The target was a YwqK family antitoxin from an Actinomycetota toxin-antitoxin system.

Target sequence: MELIDLIPNSMSFRVITTIDVNDESEIPVGFTGRVKHHENGSVVYVAWYQDGQLHNPGKHHPAYRRFRPDGRLKYEMFYTHGLLHDPSDLVPAVRGYYADGTVHYEERYFGGRRNDAKDGTPAIRKWRLDGALRHELRYTQGRRVDAPDAKPRARTSSRPPASPTG

Starting nanobody, numbered sequentially rather than by an antibody scheme: QLQLVESGGGLVQPGGSLRLSCEASGSGFRFGQTYWYRQAPGKQRELVAFITSQGITYYADSVKGRFTISRDNAKNTVYLQMNSLRPEDTAIYYCAKYHFPDPEWDEYWGKGTPVTVSS

Predicted starting complex, target first:
């Protein structure tokens, strides 16, 4: 059992201090709370920290969200104590979206390393805008593995649901 | 755009030391994880170590205790100090970063720096 398995993957119920910054150097050392990062008058990302490290504020709430200029979600990332880490066996640590909110890509992580899901889902999946699977990459403990699939590159399961409403 | 340049590789005898550097340049966010990978001839590329922007480190079992990764934020540089080098450490060493905000989703790789450990 790796150390990451013993660290809680989210903060518990706490009052969240929020700061607005225009540069990441403005984030205090050891900060705990939420950061809204502005660029040209717009929030470009929101991030949650515990003791100076990215950390999910809730069990199913990512520690980092990046937005497009129109305010729609561009991508989101889950962190457990500063490390990219899948929040559950079914949810990847990283999910990116097309401008229309449909899922573009997913990446699965274990303790900062790309890693296939327990159920065999590849660590990296990308879809075309029309929902067709574009490619998959497999990883074990951060190492790319060539797993020649004897099956044809058939269309795989449905793309995950679009991002929550903005 | 982000560019990564490795340096510090070379020829060294077993038991020797080298320090590799990965300097990041260009615009965009520089926070995030920086990875060192290596690839020996005829082998798959493997993860060696990484460091987060907050200083959390990871080491592959094969290098624990011999390699140290560190970060100099003022210079946008990540170092890999390699001590007690062995012939099996011979490889091209690459630094990489993932999910830098601009461009959207991308992997950034350096061109690599060769390390040869032989008598």
């Amino acid at each position: 059992m790796e150390l990451i398995d013993l660290i809680p993957n989210s903060m518990s119920f706490r009052v969240i201090t929020t700061i607005d910054v225009n540069d990441e150097s403005e984030i205090p050392v050891g900060f705990t709370g939420r950061v809204k990062h502005h660029e040209n008058g717009s929030v470009v990302y929101v991030a949650w920290y515990q003791d100076g490290q990215l950390h999910n504020p809730g069990k199913h709430h990512p520690a980092y969200r990046r937005f497009r200029p129109d305010g729609r979600l561009k991508y989101e990332m889950f962190y457990t104590h500063g490390l990219l880490h899948d929040p559950s066996d079914l949810v990847p640590a990283v999910r990116g979206y097309y401008a229309d909110g449909t899922v573009h890509y997913e990446e699965r992580y274990f303790g900062g390393r790309r890693n296939d899901a327990k159920d065999g889902t590849p660590a990296i999946r990308k879809w075309r805008l029309d929902g067709a699977l574009r490619h998959e990459l497999r990883y074990t403990q951060g190492r790319r593995v060539d797993a020649p699939d004897a099956k044809p590159r058939a269309r795989t399961s449905s793309r995950p649901p679009a991002s929550p409403t903005g | 755009q982000l560019q990564l340049v490795e340096s510090g590789g070379g020829l060294v005898q077993p038991g020797g030391s080298l320090r590799l550097s990965c300097e990041a340049s260009g615009s965009g966010f520089r926070f995030g994880q920086t990875y060192w990978y290596r690839q020996a001839p005829g082998k798959q590329r493997e993860l060696v170590a990484f460091i987060t922007s907050q200083g959390i480190t990871y080491y592959a079992d094969s290098v624990k205790g011999r390699f140290t990764i560190s970060r100099d934020n003022a210079k946008n540089t990540v170092y890999l100090q390699m001590n007690s080098l062995r012939p099996e450490d011979t490889a091209i060493y690459y630094c990489a970063k993932y999910h830098f905000p601009d461009p959207e989703w991308d992997e950034y790789w350096g061109k690599g720096t060769p390390v040869t450990v032989s008598s």

None of these binders was made or tested, so every structure and binding effect here is a prediction.

## Design 1: F50->I

Replacing F50 in the nanobody's CDR2 with isoleucine lowered the predicted affinity. The phenyl ring had rested against target L83 and G112, whereas the isoleucine variant could not be placed reliably on the target. Glycine leaves its backbone exposed, and a flat ring probably covered that surface better than a shorter, branched side chain could. F50 stayed.

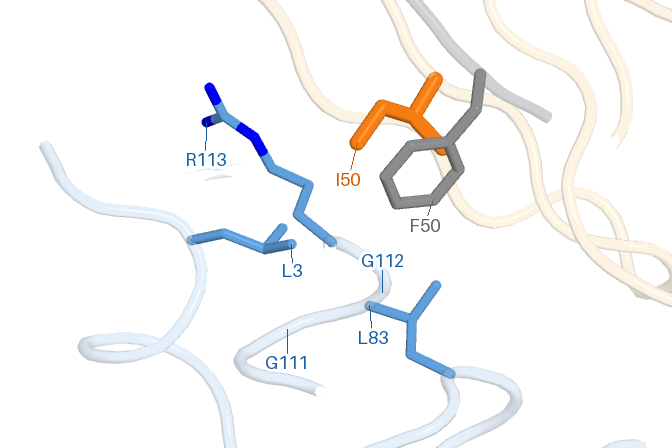
F50->I beside target L83, G111, G112 and R113, with the old side chain in gray, the new one in orange and target residues in blue. Throughout, dashed lines are the polar contacts of just the one model drawn; the discussion ignores those that don't recur across predictions.

## Design 2: I56->M

The modelled interaction got weaker with I56->M, also in CDR2. Isoleucine had contacted target loop residues Q53, G82 and L83. Methionine is similarly hydrophobic but more flexible, and may have offered nothing to repay the cost of holding it still. Its binding geometry was too uncertain to check that idea, and the starting sequence remained the best design so far.

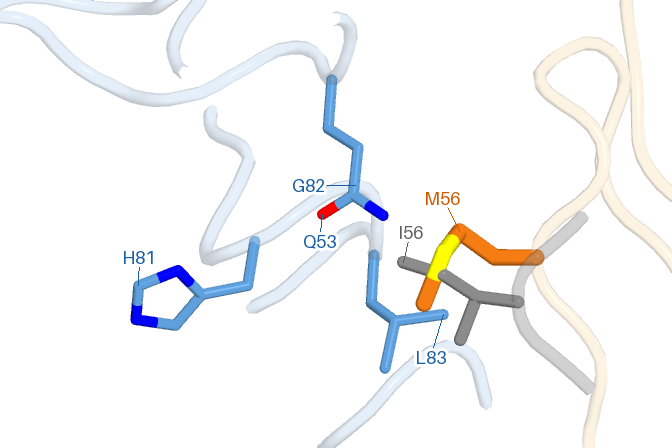
I56->M with target Q53, H81, G82 and L83.

## Design 3: Q33->L

In CDR1, Q33->L was predicted to destabilize the complex and was dropped. Glutamine had only grazed target G82, L83, L84 and G112, and no dependable arrangement emerged for leucine. Such light contacts did not explain the loss, although the polar amide may have suited the nearby target backbone better than a hydrocarbon did.

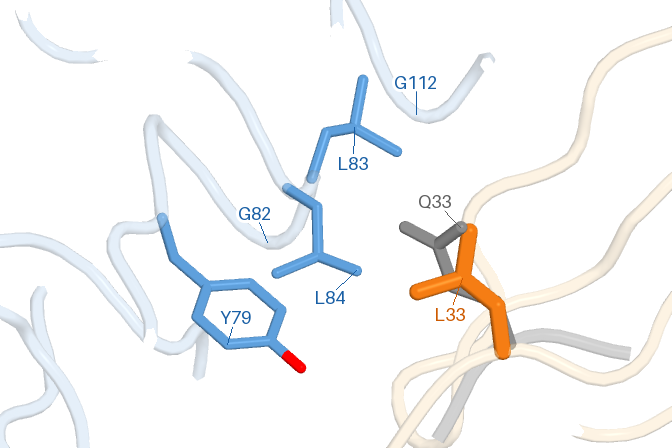
Q33->L near target Y79, G82, L83, L84 and G112.

## Design 4: E107->D

Predicted affinity rose when E107 in the binder's CDR3 became aspartate. Both acids formed a salt bridge with target R114, so the differences lay elsewhere. Binder Y37, Y98 and P103 gained packing against target G142, Y109 and H104, respectively. Meanwhile, binder L47 lost contact with target G142, binder P101 left target R66, and binder H99 lost its hydrogen bond to the target's own E107.

Aspartate is one methylene shorter, and holding the same salt bridge on a shorter tether may have let CDR3 settle more favorably. D107 was carried forward.

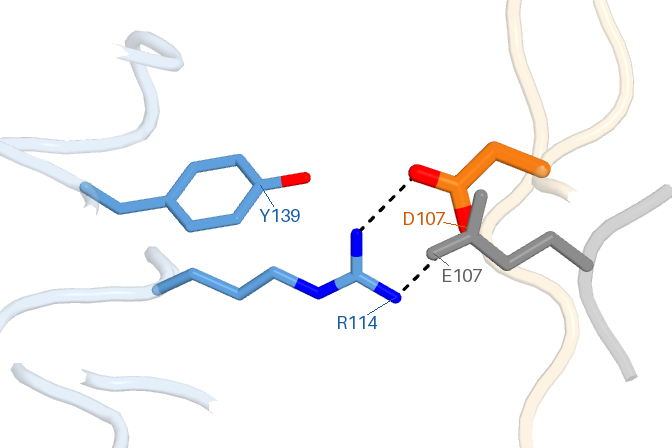
Binder E107->D with target R114 and Y139.

## Design 5: F50->Q

With F50->Q, the modelled interaction became much weaker than in the best design so far. The ring that had covered target L83 and G112 gave way to a flexible polar amide, and the binder's position could no longer be trusted. Glutamine was probably a poor partner for the leucine, since burying an amide is costly without compensating hydrogen bonds. Phenylalanine was retained.

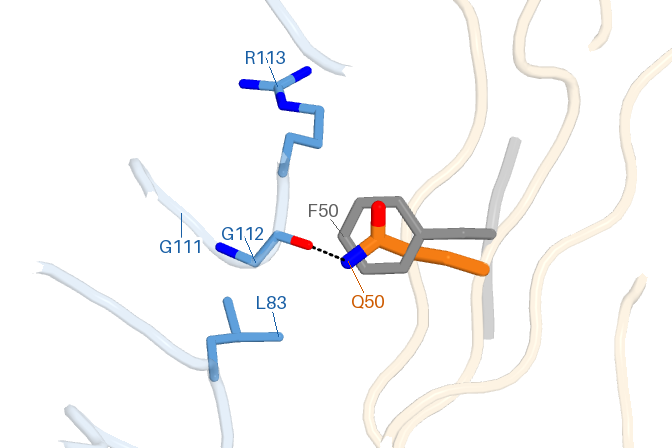
F50->Q alongside target L83, G111, G112 and R113.

## Design 6: H99->Y

Predicted affinity fell sharply with the CDR3 replacement H99->Y, which was not kept. In the best design so far, histidine made only marginal contact with target R114, and the tyrosine variant gave no reliable complex. The contacts left this large effect unexplained, though a bigger ring might have disturbed the shape of the loop.

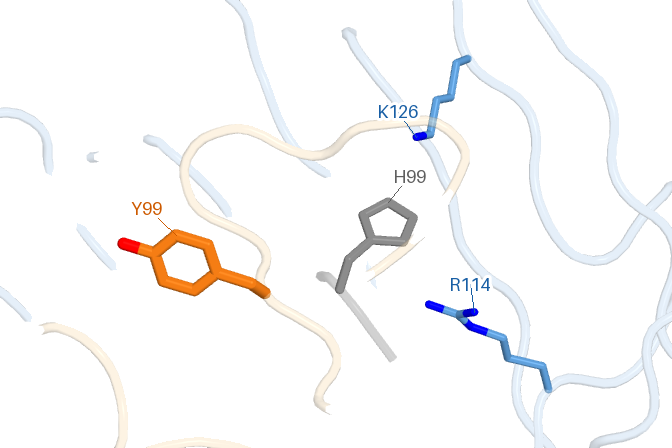
H99->Y near target R114 and K126.

## Design 7: I56->R

Arginine in place of I56 was predicted to stabilize the complex. Isoleucine had lain against target Q53, G82 and L83. Arginine kept the L83 contact and added a hydrogen bond to the backbone of target H81.

Its aliphatic stem can pack like a hydrophobic residue while its tip donates hydrogen bonds. Methionine had offered length without a donor, which suggests that the polar tip made the difference. R56 joined D107 in the best design so far.

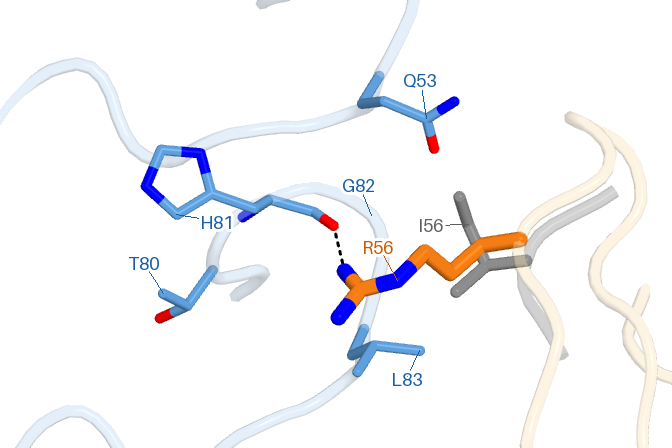
I56->R with target Q53, T80, H81, G82 and L83.

## Design 8: F50->Y

Adding a hydroxyl through F50->Y made the modelled interaction far weaker. Phenylalanine's fit against target L83 and G112 gave way to an uncertain binding mode, so F50 stayed. An aromatic ring alone was apparently insufficient, perhaps because the site had neither room nor a hydrogen bond partner for the extra oxygen.

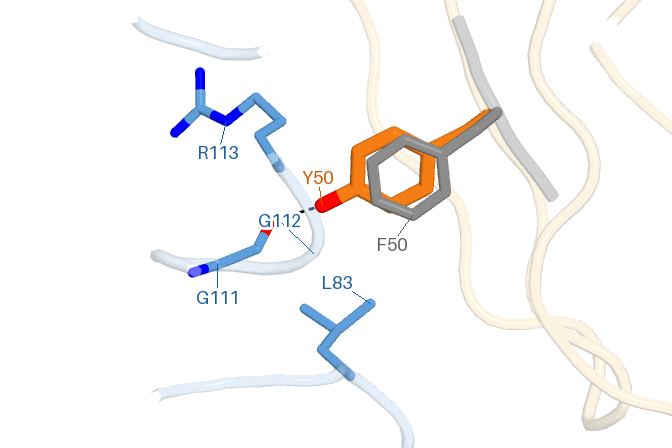
F50->Y next to target L83, G111, G112 and R113.

## Design 9: Y98->M

Replacing the binder's Y98 in CDR3 with methionine was predicted to destabilize the complex greatly. Tyrosine had packed against target Y109 and R114. Methionine kept Y109 and reached target L84, but gave up R114. Binder F100 also lost its backbone hydrogen bond to target Y105, while binder Q33 gained a hydrogen bond to the backbone of target G112.

The new contacts evidently did not compensate, possibly because tyrosine also helped to position the neighboring CDR3 backbone. Y98 was retained.

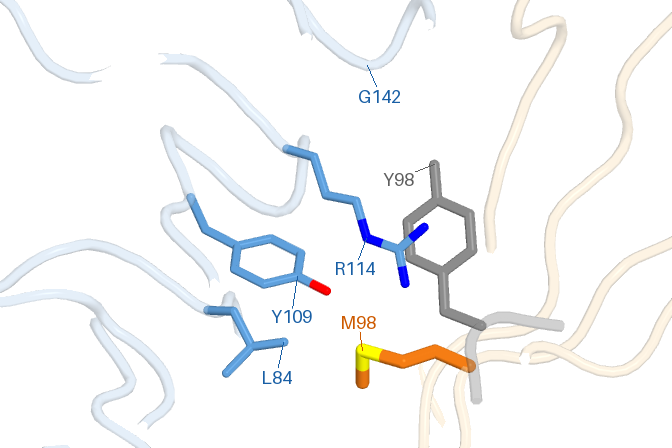
Binder Y98->M among target L84, Y109, R114 and G142.

## Design 10: W105->R

Predicted affinity was essentially unchanged by W105->R in CDR3. Tryptophan and arginine each just brushed target K126, and elsewhere binder Q33 picked up a hydrogen bond to the backbone of target G112. Tolerance of such different chemistry suggested that this side chain contributed little to the interface. With no advantage, the replacement was left out.

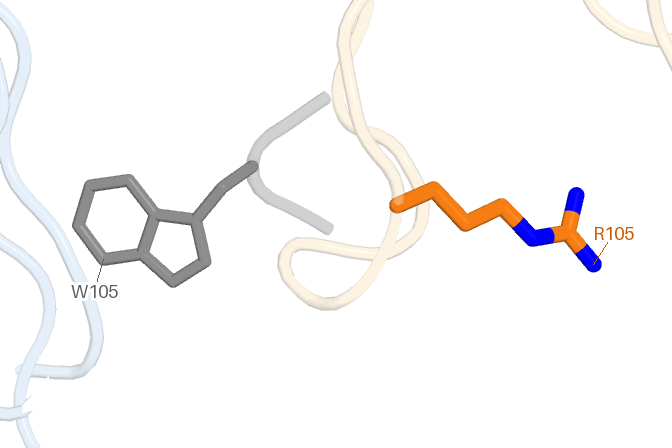
W105->R with the old binder laid onto the new pose and no target residue close enough to be drawn.

## Design 11: Y98->F

The modelled interaction weakened when the binder lost a hydroxyl through Y98->F. Phenylalanine still lay against target R114 but no longer against Y109. Binder F100 lost its packing with target M77 and L84 and its backbone hydrogen bond to target Y105. Binder D107 also ended up close to the like charge of target E107.

Both replacements at position 98 broke the same F100 hydrogen bond, supporting the idea that the complete tyrosine helped to hold CDR3 in place. Y98 stayed.

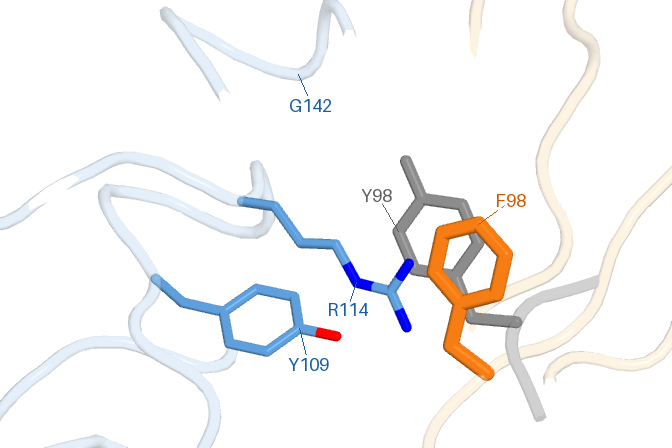
Binder Y98->F with target Y109, R114 and G142.

## Design 12: Q54->W

A large fall in predicted affinity followed Q54->W in CDR2, and it was discarded. Glutamine had skimmed target G52, Q53 and L54, while the tryptophan variant had no well-defined placement. The bulky indole may have fitted this target loop poorly, but the sparse original contacts did not establish a cause.

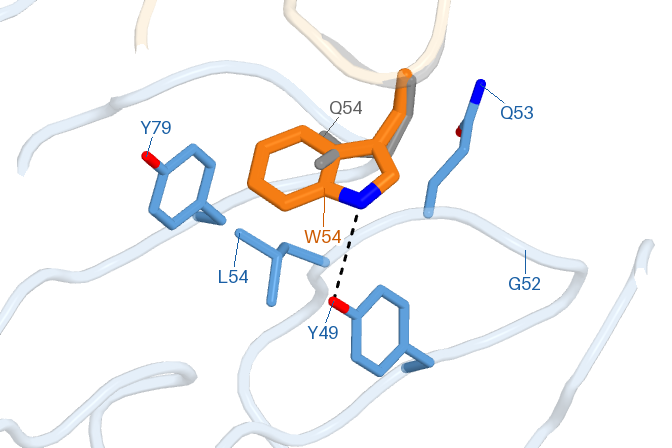
Q54->W near target Y49, G52, Q53, L54 and Y79.

## Design 13: P103->M

The CDR3 replacement P103->M left the modelled interaction about as strong as before. Proline had packed against target H104 and made a backbone hydrogen bond to target K126, whereas methionine touched both only lightly. The binder shifted on the target, its F31 leaving target E24 and its Q33 gaining a hydrogen bond to the backbone of target G112. Gains and losses may have cancelled out, and P103 was kept.

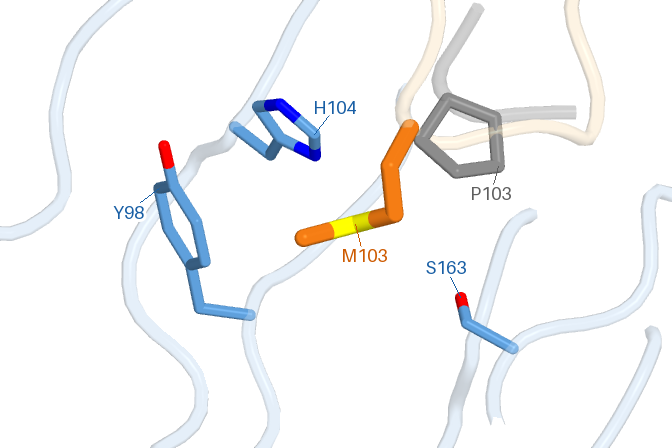
P103->M with target Y98, H104 and S163.

## Design 14: F50->T

Threonine in place of F50 was predicted to destabilize the complex severely and was not adopted. No trustworthy bound structure emerged, but a small polar side chain probably could not span target L83 and G112 as the ring had. Together with the isoleucine, glutamine and tyrosine results, this pointed to a site that preferred a flat, wholly nonpolar side chain.

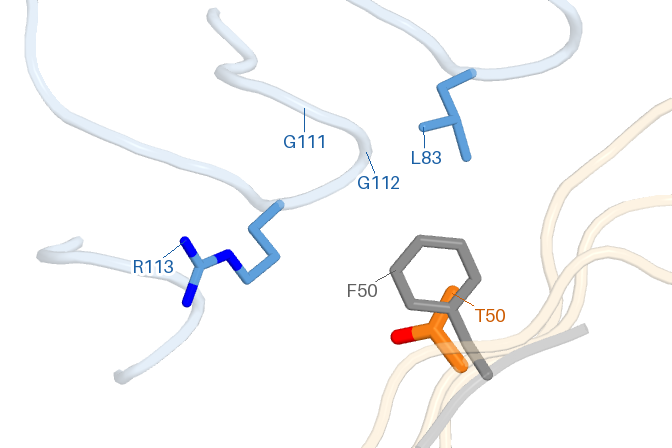
F50->T beside target L83, G111, G112 and R113.

## Design 15: Q54->S

Predicted affinity dropped steeply with Q54->S. Serine actually packed against target Q53, where glutamine had made only glancing contact with target G52, Q53 and L54, so the contacts did not account for the result. Since both a larger and a smaller residue fared badly, glutamine's combination of reach and polarity may have mattered. Q54 remained.

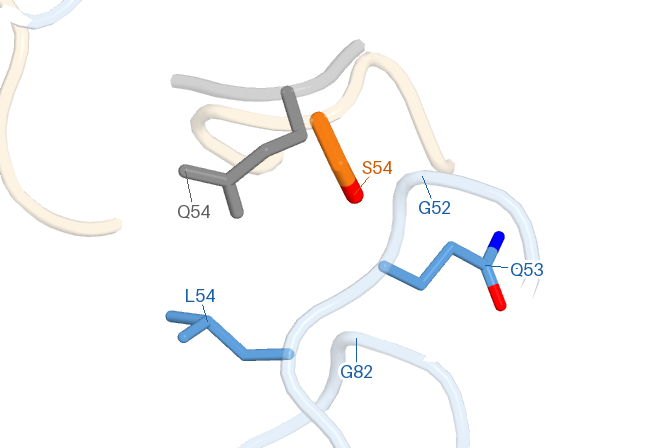
Q54->S with target G52, Q53, L54 and G82.

## Design 16: P101->D

The modelled interaction got stronger with P101->D in CDR3. Proline had rested against target Y75, and aspartate instead formed a salt bridge with target K74. Binder F31 moved from target E24 to target L54 and M77, binder Q54 gained packing against target L54, and binder F100 lost contact with target L84.

Pairing an acid with the lysine was a plausible source of the gain, perhaps helped by the more hydrophobic surroundings of F31. D101 was carried forward.

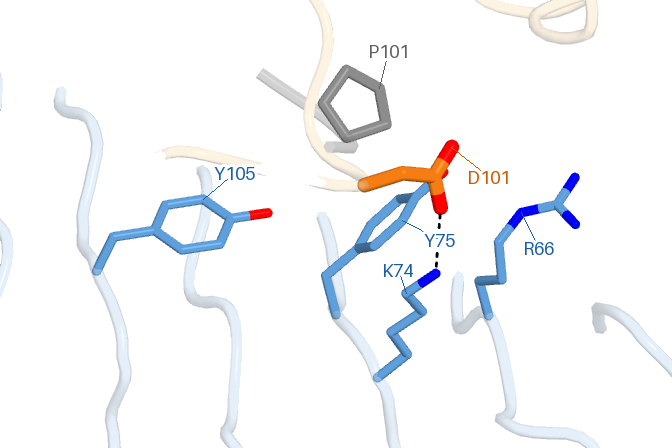
P101->D near target R66, K74, Y75 and Y105.

## The best design overall

Design 16, combining E107->D, I56->R and P101->D, was the best of the series. Its predicted affinity was far above that of the starting nanobody, and its interface was modelled with confidence.

Final sequence: QLQLVESGGGLVQPGGSLRLSCEASGSGFRFGQTYWYRQAPGKQRELVAFITSQGRTYYADSVKGRFTISRDNAKNTVYLQMNSLRPEDTAIYYCAKYHFDDPEWDDYWGKGTPVTVSS

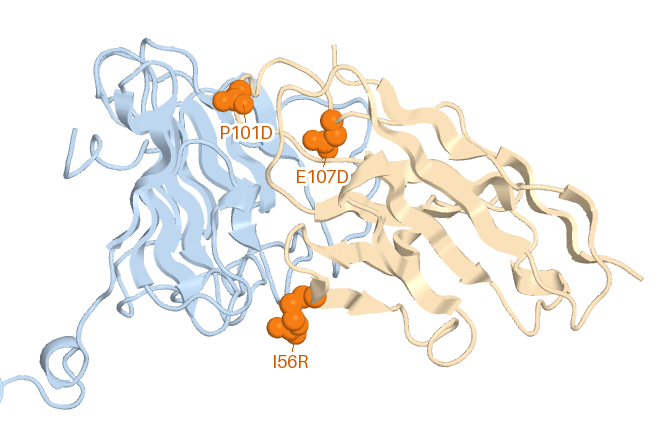
The whole final complex, with the target in pale blue, the binder in pale orange and the side chains of binder R56, D101 and D107 as orange spheres.

## What this target wanted from a binder

The predictions favored aromatic side chains for much of the packing. Binder F50 covered target L83 and G112, and binder Y98 lay against target Y109 and R114, each outperforming every alternative tried. Binder F100 contacted target Y75, M77, V94, Y105 and E107, while binder F31 met target L54, Y64 and M77, although neither of these rings was varied.

Around that packing, the models favored short acids facing the target's basic residues, with binder D101 paired to K74 and D107 to R114. Binder E104, which was never replaced, made a further salt bridge to target R134. Position 56 did best with arginine, which could both pack against target L83 and donate a hydrogen bond to the backbone of target H81. Binder Y35, Y37, Q44 and Y58 supplied other hydrogen bonds whose importance was not probed.

The predictions argued against shrinking F50 or making it polar, removing the ring or hydroxyl of binder Y98, and putting methionine at position 56. They also favored keeping Q33, Q54 and H99. Light contact did not mean that a position was free to change, since every replacement tried at those three lowered predicted affinity. W105->R and P103->M were tolerated, but brought no predicted benefit.